# Mutating a minibinder against 8-oxo-dGTP diphosphatase

The target is 8-oxo-dGTP diphosphatase from unclassified Acidobacteriota.

Target sequence: MKSVVVTAAVIERDDHFFVTRRLEGTHLAGTWEFPGGKCEPGEPLIACLAREIDEELGVGCTIGEEIFTIAHDYPDRRIELHFFACTLHGEPTARLGQAMRWAPRHELRQLEFPPADAELIAALTRGHA

Starting binder: QMSLEEIFKKYEKEILKEFKKYLKEKKKKFKPKKLKIKKKSDNFLEIELYEEPNDKTRFYIMFYVSKKKIYFFFYESKGSDYVVYSIKLKQ

In silico complex, binder last:
Amino acid sequence: MKSVVVTAAVIERDDHFFVTRRLEGTHLAGTWEFPGGKCEPGEPLIACLAREIDEELGVGCTIGEEIFTIAHDYPDRRIELHFFACTLHGEPTARLGQAMRWAPRHELRQLEFPPADAELIAALTRGHA
Amino acid sequence: QMSLEEIFKKYEKEILKEFKKYLKEKKKKFKPKKLKIKKKSDNFLEIELYEEPNDKTRFYIMFYVSKKKIYFFFYESKGSDYVVYSIKLKQ
């Protein structure tokens, strides 16, 4: 059984969350997402997330607790999505040319995210509708 | 063509300089005298820092290389916030 591990950063400042828009030519292009990416073979989760943040946003980070995890078994693979609370060391830049946004918590439900993020969005907006 | 151990030794002084800053921020009084590779794989080294072999206090460096950068972070026990540092790997 193949295993795919994805890490992502939940970055909050002043009740706003940092999100980026998936680039054209990718799966689910045009949807919003939390920055992150697929771990390389043998890469620790923390290393993967720091690398992805550096590659995509050009900044360092402090990675805190894992606040949400989604694991799903398909017939041919297991997908694990690991979301960590993170603080950026400075201001992000769009290293890949992606749109970036600090979205207010109350607007998260209005943005289109990949279906895999639905449970996280619900968790982040619970009691804030 | 350098091994992870050779790369670590090349950058050891810079990494330990950051470790000293980390100790100050955590308000820890610790002066490492020894470094020991605790674990290694193709992708990472876990390096144990201690003053004397029988001391209870240990700190660790997780060290790995990816896409021409060195990434590392420090911990005493897992589950803390991890400040991740990076250094561009010089050729």
């Amino acid at each position: 059984m193949k295993s795919v591990v994805v890490t992502a950063a939940v970055i909050e400042r002043d009740d706003h969350f940092f999100v980026t828009r998936r680039l054209e030519g990718t799966h689910l292009a045009g949807t919003w997402e939390f920055p992150g990416g697929k771990c390389e073979p043998g890469e620790p989760l923390i290393a993967c997330l720091a690398r992805e943040i550096d590659e995509e946003l050009g900044v360092g980070c402090t990675i805190g607790e894992e606040i949400f995890t989604i694991a799903h078994d398909y017939p041919d693979r297991r997908i694990e999505l690991h979301f960590f609370a993170c603080t950026l060391h400075g201001e992000p830049t769009a290293r890949l040319g992606q749109a970036m946004r600090w979205a207010p918590r109350h607007e998260l439900r209005q943005l289109e995210f990949p279906p895999a993020d639905a449970e996280l969005i619900a968790a982040l907006t619970r009691g804030h509708a | 063509q350098m091994s992870l151990e050779e790369i670590f030794k090349k950058y050891e002084k810079e990494i330990l300089k950051e470790f000293k800053k980390y100790l100050k921020e955590k308000k820890k009084k610790f002066k490492p005298k020894k470094l020991k590779i605790k674990k290694k794989s193709d992708n990472f080294l876990e390096i144990e820092l201690y003053e004397e072999p029988n001391d209870k206090t240990r700190f660790y460096i997780m060290f790995y290389v990816s896409k021409k950068k060195i990434y590392f972070f420090f911990y005493e026990s897992k589950g803390s916030d991890y400040v991740v540092y990076s250094i561009k790997l010089k050729q």

All structures and binding changes here are computed predictions, not measurements.

## 1. Ser66→Glu and Asp81→Glu

Problem: Which way does predicted affinity move with Ser66→Glu and Asp81→Glu?

Solution: Sharply downward. In the starting binder, Ser66 grazes target Arg51, and Asp81 brushes target residues Thr62 to Glu65. The mutant cannot be placed reliably, so its contacts offer no explanation. The starting design remains the template, the best so far and the base for the next mutant.

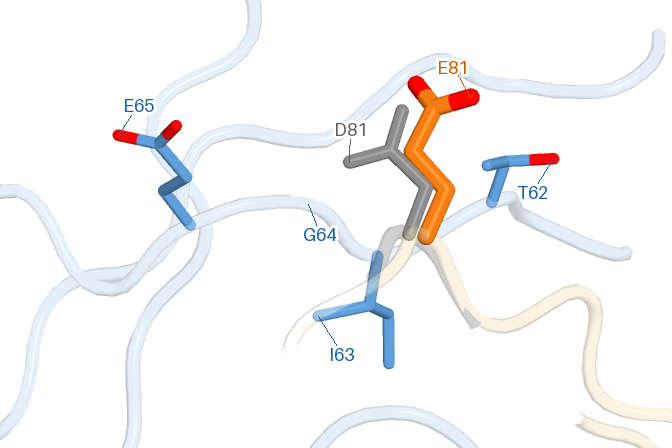
Asp81→Glu near target Thr62 to Glu65, with the old side chain gray, the new one orange and target residues blue. These views use one predicted model apiece and draw its polar contacts as dashes; a bond that most other predictions lack is treated as absent in the text.

## 2. Tyr64→Leu and Tyr82→Arg

Problem: For modelled binding, is Tyr64→Leu with Tyr82→Arg an upgrade or a downgrade?

Solution: A downgrade. Binder Tyr64 rests on target Ala47 and hydrogen-bonds to its backbone, while binder Tyr82 covers target Ile46. The mutant finds no convincing placement and is dropped. Leucine lacks the hydroxyl and arginine brings charge to a nonpolar spot, so either could be responsible.

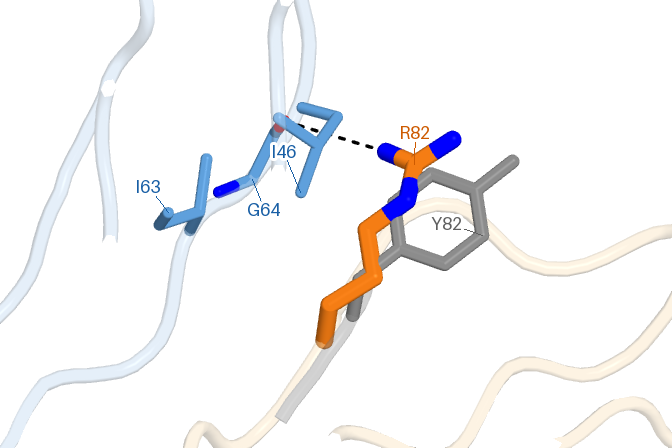
Tyr82→Arg beside target Ile46, Ile63 and Gly64.

## 3. Phe73→Ile

Problem: Is the expected effect of Phe73→Ile on affinity positive, negative or null?

Solution: Strongly positive. Both side chains reach target Ile46 from the binder's fourth strand. Binder Val84 now also presses against target Cys61 and Ile63, suggesting that a smaller residue at 73 lets the neighboring strand settle closer. The gain comes despite binder Lys69 approaching the like charge of target Arg95. This mutant becomes the template.

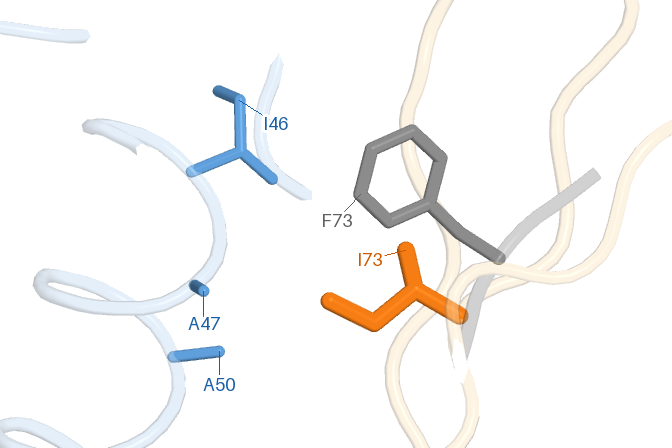
Phe73→Ile beside target Ile46, Ala47 and Ala50.

## 4. Tyr64→Asp and Val83→Thr

Problem: Where do Tyr64→Asp and Val83→Thr take predicted affinity?

Solution: Far downward. The template's Tyr64 holds target Ala47, whereas its Val83 only skims target Cys61, Thr62 and His89. No dependable complex emerges, and this pair alone cannot separate the two effects. Neither mutation is kept.

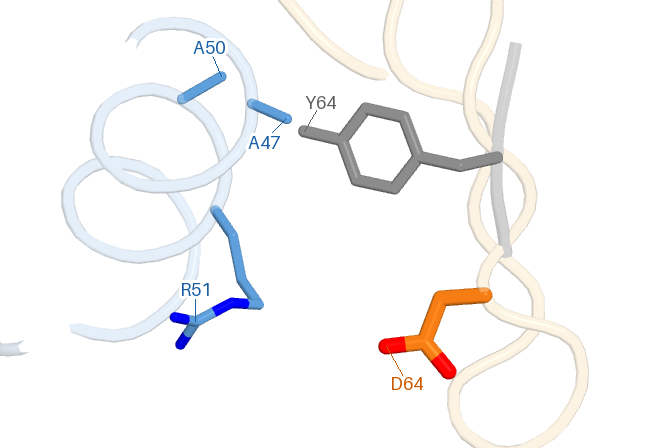
Tyr64→Asp, laid onto the earlier design's pose, near target Ala47, Ala50 and Arg51.

## 5. Lys67→His and Val84→Asn

Problem: Do Lys67→His and Val84→Asn upgrade or downgrade computed binding?

Solution: They downgrade it severely. At binder loop position 67, a salt bridge to target Glu55 becomes a hydrogen bond. Binder Asn84 still touches target Ala50 and bonds to the Cys61 backbone, but loses valine's packing against Cys61 and Ile63. Weaker charge pairing, poorer nonpolar packing or both may be at fault. The template stands.

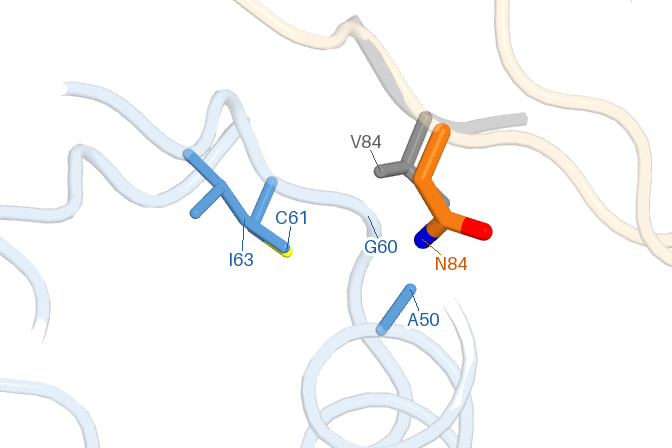
Val84→Asn among target Ala50, Cys61 and Ile63.

## 6. Ile73→Leu and Tyr82→His

Problem: Is the predicted effect of Ile73→Leu with Tyr82→His positive, negative or null?

Solution: Positive. Binder Leu73 keeps target Ile46 and adds Ala50, perhaps because leucine branches farther from the backbone. On the binder's fifth strand, His82 does what tyrosine does, lying against target Ile46 and pairing backbones with target Ile63. Both mutations enter the template.

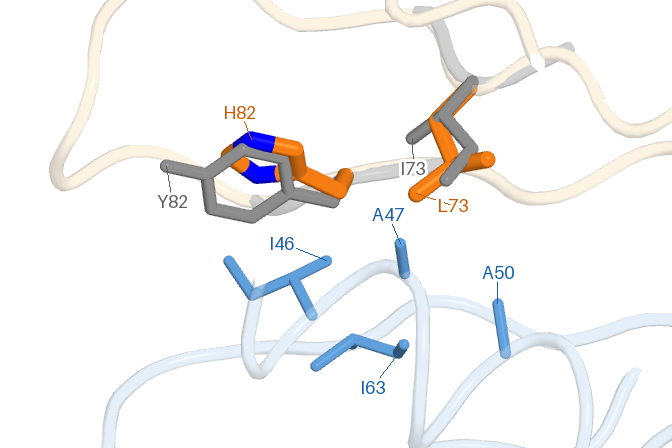
Tyr82→His and Ile73→Leu with target Ile46, Ala47, Ala50 and Ile63.

## 7. Tyr64→Asp

Problem: Which direction does modelled affinity take with Tyr64→Asp alone?

Solution: Steeply downward. Tyrosine on the binder's third strand supplies both packing and a hydrogen bond at target Ala47. With aspartate, the binder has no reliable placement. A short, charged side chain probably suits this nonpolar patch of helix poorly, and Tyr64 stays.

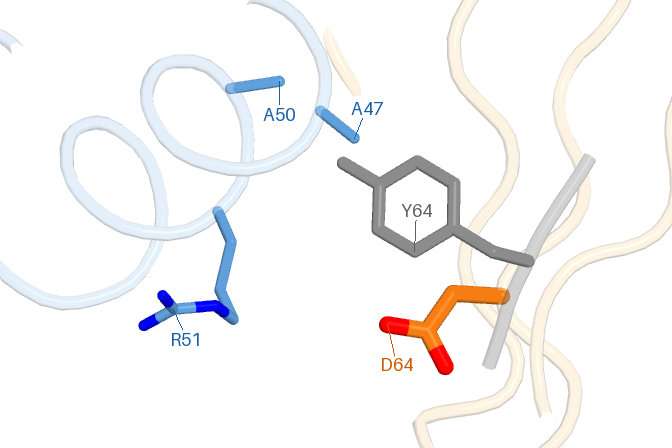
Tyr64→Asp, superimposed on the earlier design's pose, with target Ala47, Ala50 and Arg51.

## 8. Lys67→Pro and Val83→Thr

Problem: For predicted binding, is Lys67→Pro with Val83→Thr an upgrade or a downgrade?

Solution: A large downgrade. Binder Pro67 gives up the salt bridge to target Glu55 and makes no lasting contact. Binder Thr83 trades packing against target Thr62 for a hydrogen bond, and binder Leu73 loses target Ala50. The missing charge or proline's rigidity may matter, though neither mutation is isolated. Both are discarded.

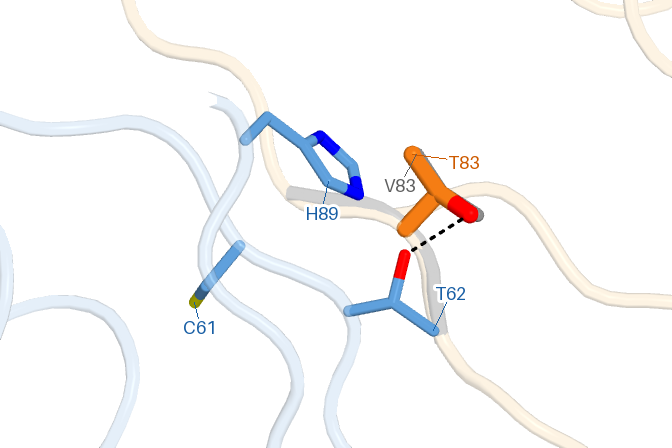
Val83→Thr beside target Cys61, Thr62 and His89.

## 9. Met62→Leu

Problem: Is the computed effect of Met62→Leu on affinity positive, negative or null?

Solution: Essentially null. Methionine on the binder's third strand only brushes target Pro44 and Ala47, and leucine brushes just Ala47. Exchanging nonpolar residues at so marginal a contact seems to matter little. The template keeps Met62.

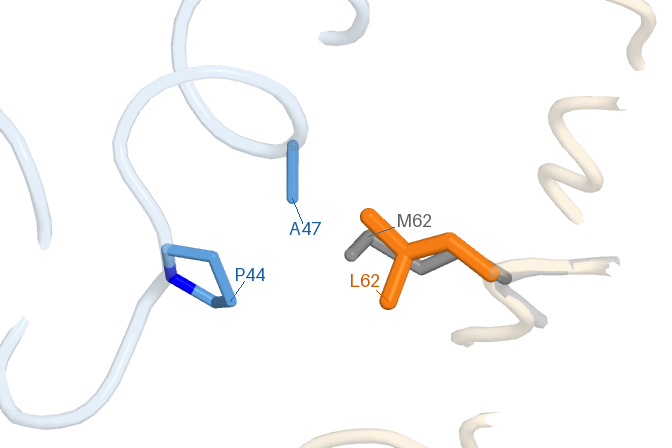
Met62→Leu near target Pro44 and Ala47.

## 10. Tyr64→Thr and His82→Tyr

Problem: Which way does expected affinity move with Tyr64→Thr and His82→Tyr?

Solution: Nowhere much. Binder Thr64 loses the hydrogen bond to target Ala47 and hardly reaches it, while binder Tyr82 preserves the contacts with target Ile46 and Ile63. The contacts do not explain this tolerance, but Tyr64's hydrogen bond appears dispensable in this combination. The template is unchanged.

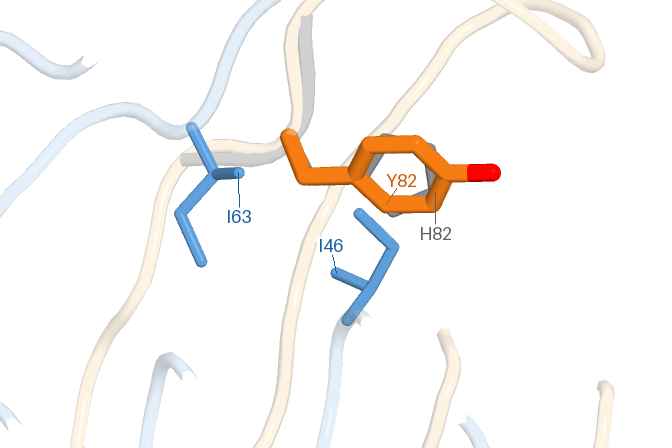
His82→Tyr beside target Ile46 and Ile63.

## 11. Phe44→Gln and Tyr64→Ala

Problem: Is Phe44→Gln with Tyr64→Ala a predicted upgrade or downgrade?

Solution: A major downgrade. Phe44, on the binder's second strand, lies against target Pro44, and Tyr64 against target Ala47. Without the two rings the binder's position is uncertain, plausibly because too much packing surface is gone. The template retains both.

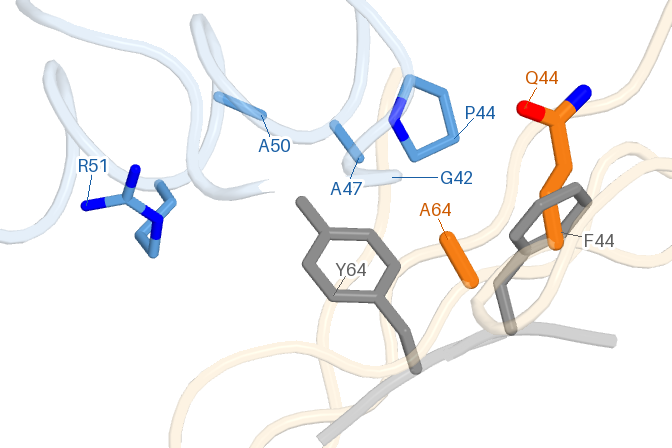
Tyr64→Ala and Phe44→Gln near target Gly42, Pro44, Ala47 and Arg51.

## 12. Tyr64→Asp and Asp81→Glu

Problem: Is the modelled effect of Tyr64→Asp with Asp81→Glu positive, negative or null?

Solution: Strongly negative. In the template, these positions touch target Ala47 and Thr62 respectively. The mutant yields no trustworthy complex and is set aside. Mutant 7 shows that Tyr64→Asp is enough for such a loss.

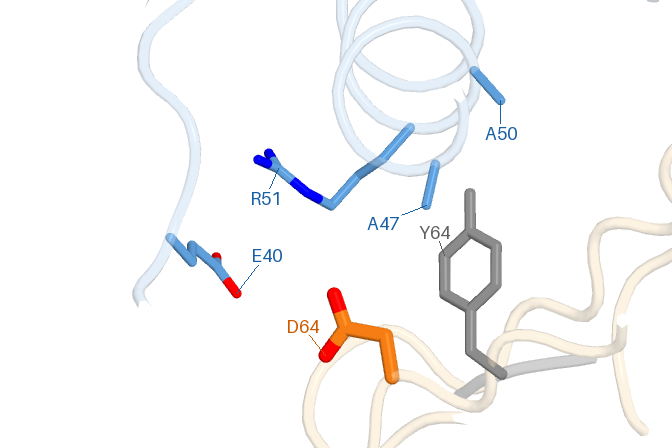
Tyr64→Asp, overlaid on the earlier design's pose, near target Glu40, Ala47, Ala50 and Arg51.

## 13. Asp81→Glu and His82→Tyr

Problem: Where does predicted affinity go with Asp81→Glu and His82→Tyr?

Solution: It stays about level. Either acid at binder position 81 leans on target Thr62, and either ring at 82 covers target Ile46, with the backbone bond to target Ile63 intact. The exchanges appear conservative, and the template holds.

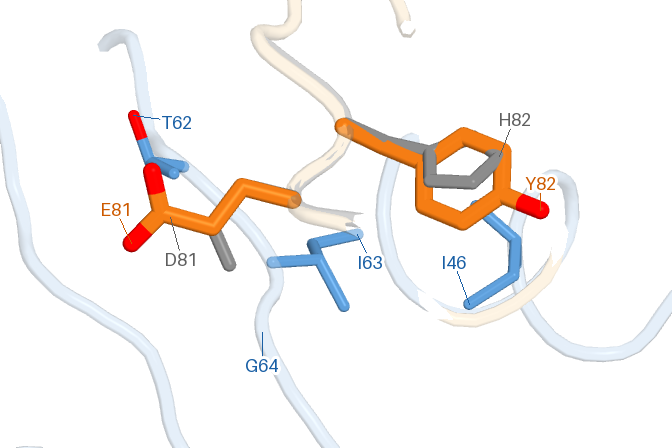
His82→Tyr and Asp81→Glu with target Ile46, Thr62, Ile63 and Gly64.

## 14. Asp81→Glu

Problem: For computed binding, is Asp81→Glu alone an upgrade or a downgrade?

Solution: Neither; it is a sideways move and is not kept. The longer loop residue still meets target Thr62. Binder Leu73 loses target Ala50 at no evident cost. Comparison with mutant 13 suggests that histidine and tyrosine are interchangeable at 82. That points to Leu73 for the gain in mutant 6, although its Ala50 contact seems not to be the explanation.

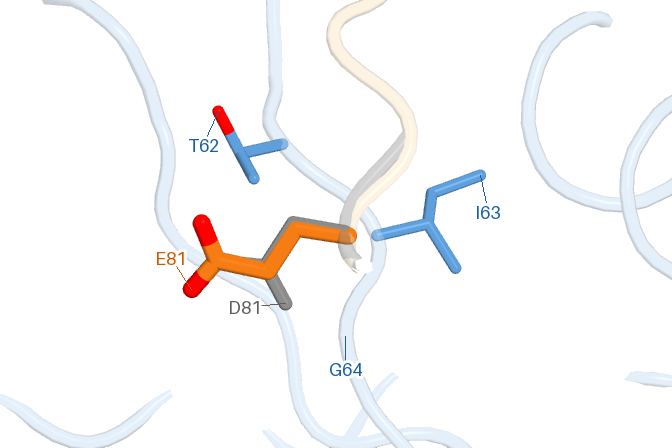
Asp81→Glu beside target Thr62, Ile63 and Gly64.

## 15. Ser66→Arg and Val83→Thr

Problem: Is the expected effect of Ser66→Arg with Val83→Thr positive, negative or null?

Solution: Heavily negative. Where serine only grazes target Arg51, binder Arg66 sits near that like charge and forms salt bridges with target Glu40 and Glu55. The binder shifts: its Tyr64 leaves target Ala47 for Arg51, its Lys67 loses target Glu55, and its Thr83 has no stable contact in place of valine's with target Thr62. The new bridges may come at the expense of the existing fit. The template stays.

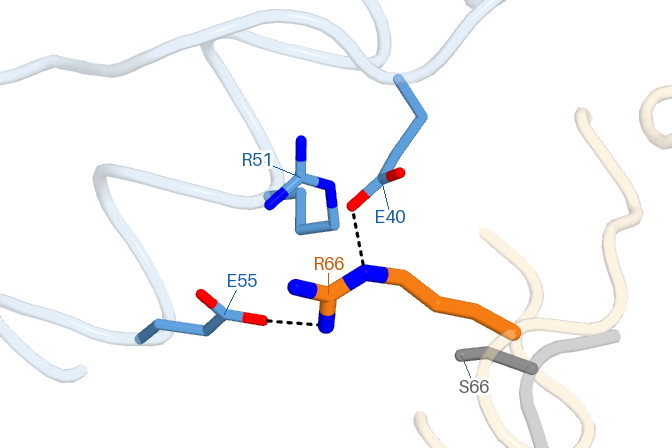
Ser66→Arg, with the old binder laid onto the new pose, near target Glu40, Arg51 and Glu55.

## 16. Tyr64→Ala

Problem: Which way does Tyr64→Ala alone move predicted affinity?

Solution: Far downward. Replacing the ring that meets target Ala47 with a methyl group leaves no credible docking, so this mutation could by itself account for mutant 11. Given threonine's showing in mutant 10, bulk or strand-forming tendency may count for more than the hydrogen bond. Tyr64 remains.

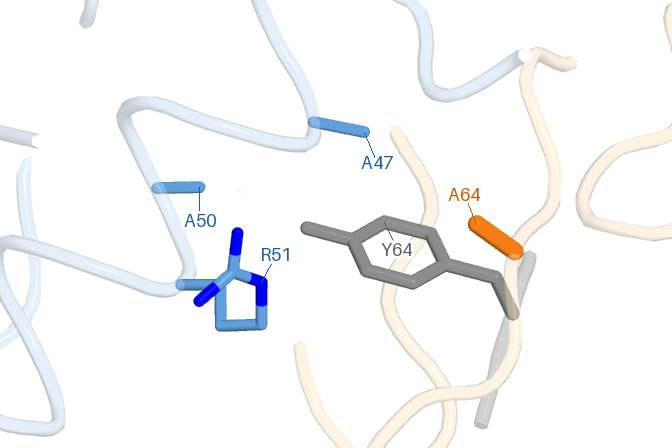
Tyr64→Ala facing target Ala47, Ala50 and Arg51.

## 17. Ser86→Tyr

Problem: For modelled binding, is Ser86→Tyr an upgrade or a downgrade?

Solution: A steep downgrade. Serine on the binder's fifth strand lightly touches target Asp54, and the mutant cannot be positioned with confidence. There may be no room for a ring, though no contact confirms this. The mutation is dropped.

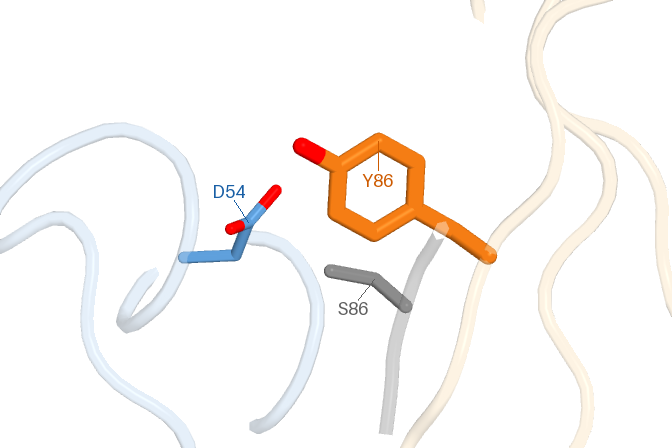
Ser86→Tyr beside target Asp54.

## What this target wants

The best design is mutant 6, which carries Phe73→Leu and Tyr82→His relative to the start. It is predicted to bind far better, with a confidently modelled interface.

Final binder: QMSLEEIFKKYEKEILKEFKKYLKEKKKKFKPKKLKIKKKSDNFLEIELYEEPNDKTRFYIMFYVSKKKIYFLFYESKGSDHVVYSIKLKQ

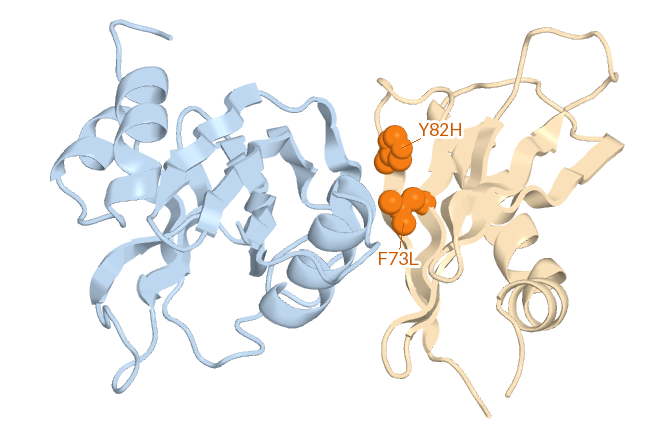
The final complex, with the target pale blue, the binder pale orange and the side chains from Phe73→Leu and Tyr82→His as orange spheres.

The predictions favor a nonpolar center over target Ile46, Ala47 and Ala50. Binder position 73 does better with an aliphatic residue than with phenylalanine, and leucine appears best. Tyr64 covers target Ala47, with threonine tolerated in the one combination tried, and binder Phe44 covers target Pro44.

Alongside, the binder's fifth strand pairs backbones with target Ile63 and Cys61 through positions 82 and 84. Histidine or tyrosine serves at 82, valines supply packing at 83 and 84, and either acid fits at 81. Binder Lys67 and Lys69 complement target Glu55 and Asp54, while binder Tyr71 lies against target Arg51 and hydrogen-bonds to Asp54.

The predictions disfavor aspartate or alanine at 64 and tyrosine at 86. Replacing Phe44, Ser66, Lys67, Val83 or Val84 also warrants caution, as do Leu64 and Arg82, though those losses are seen only in double mutants.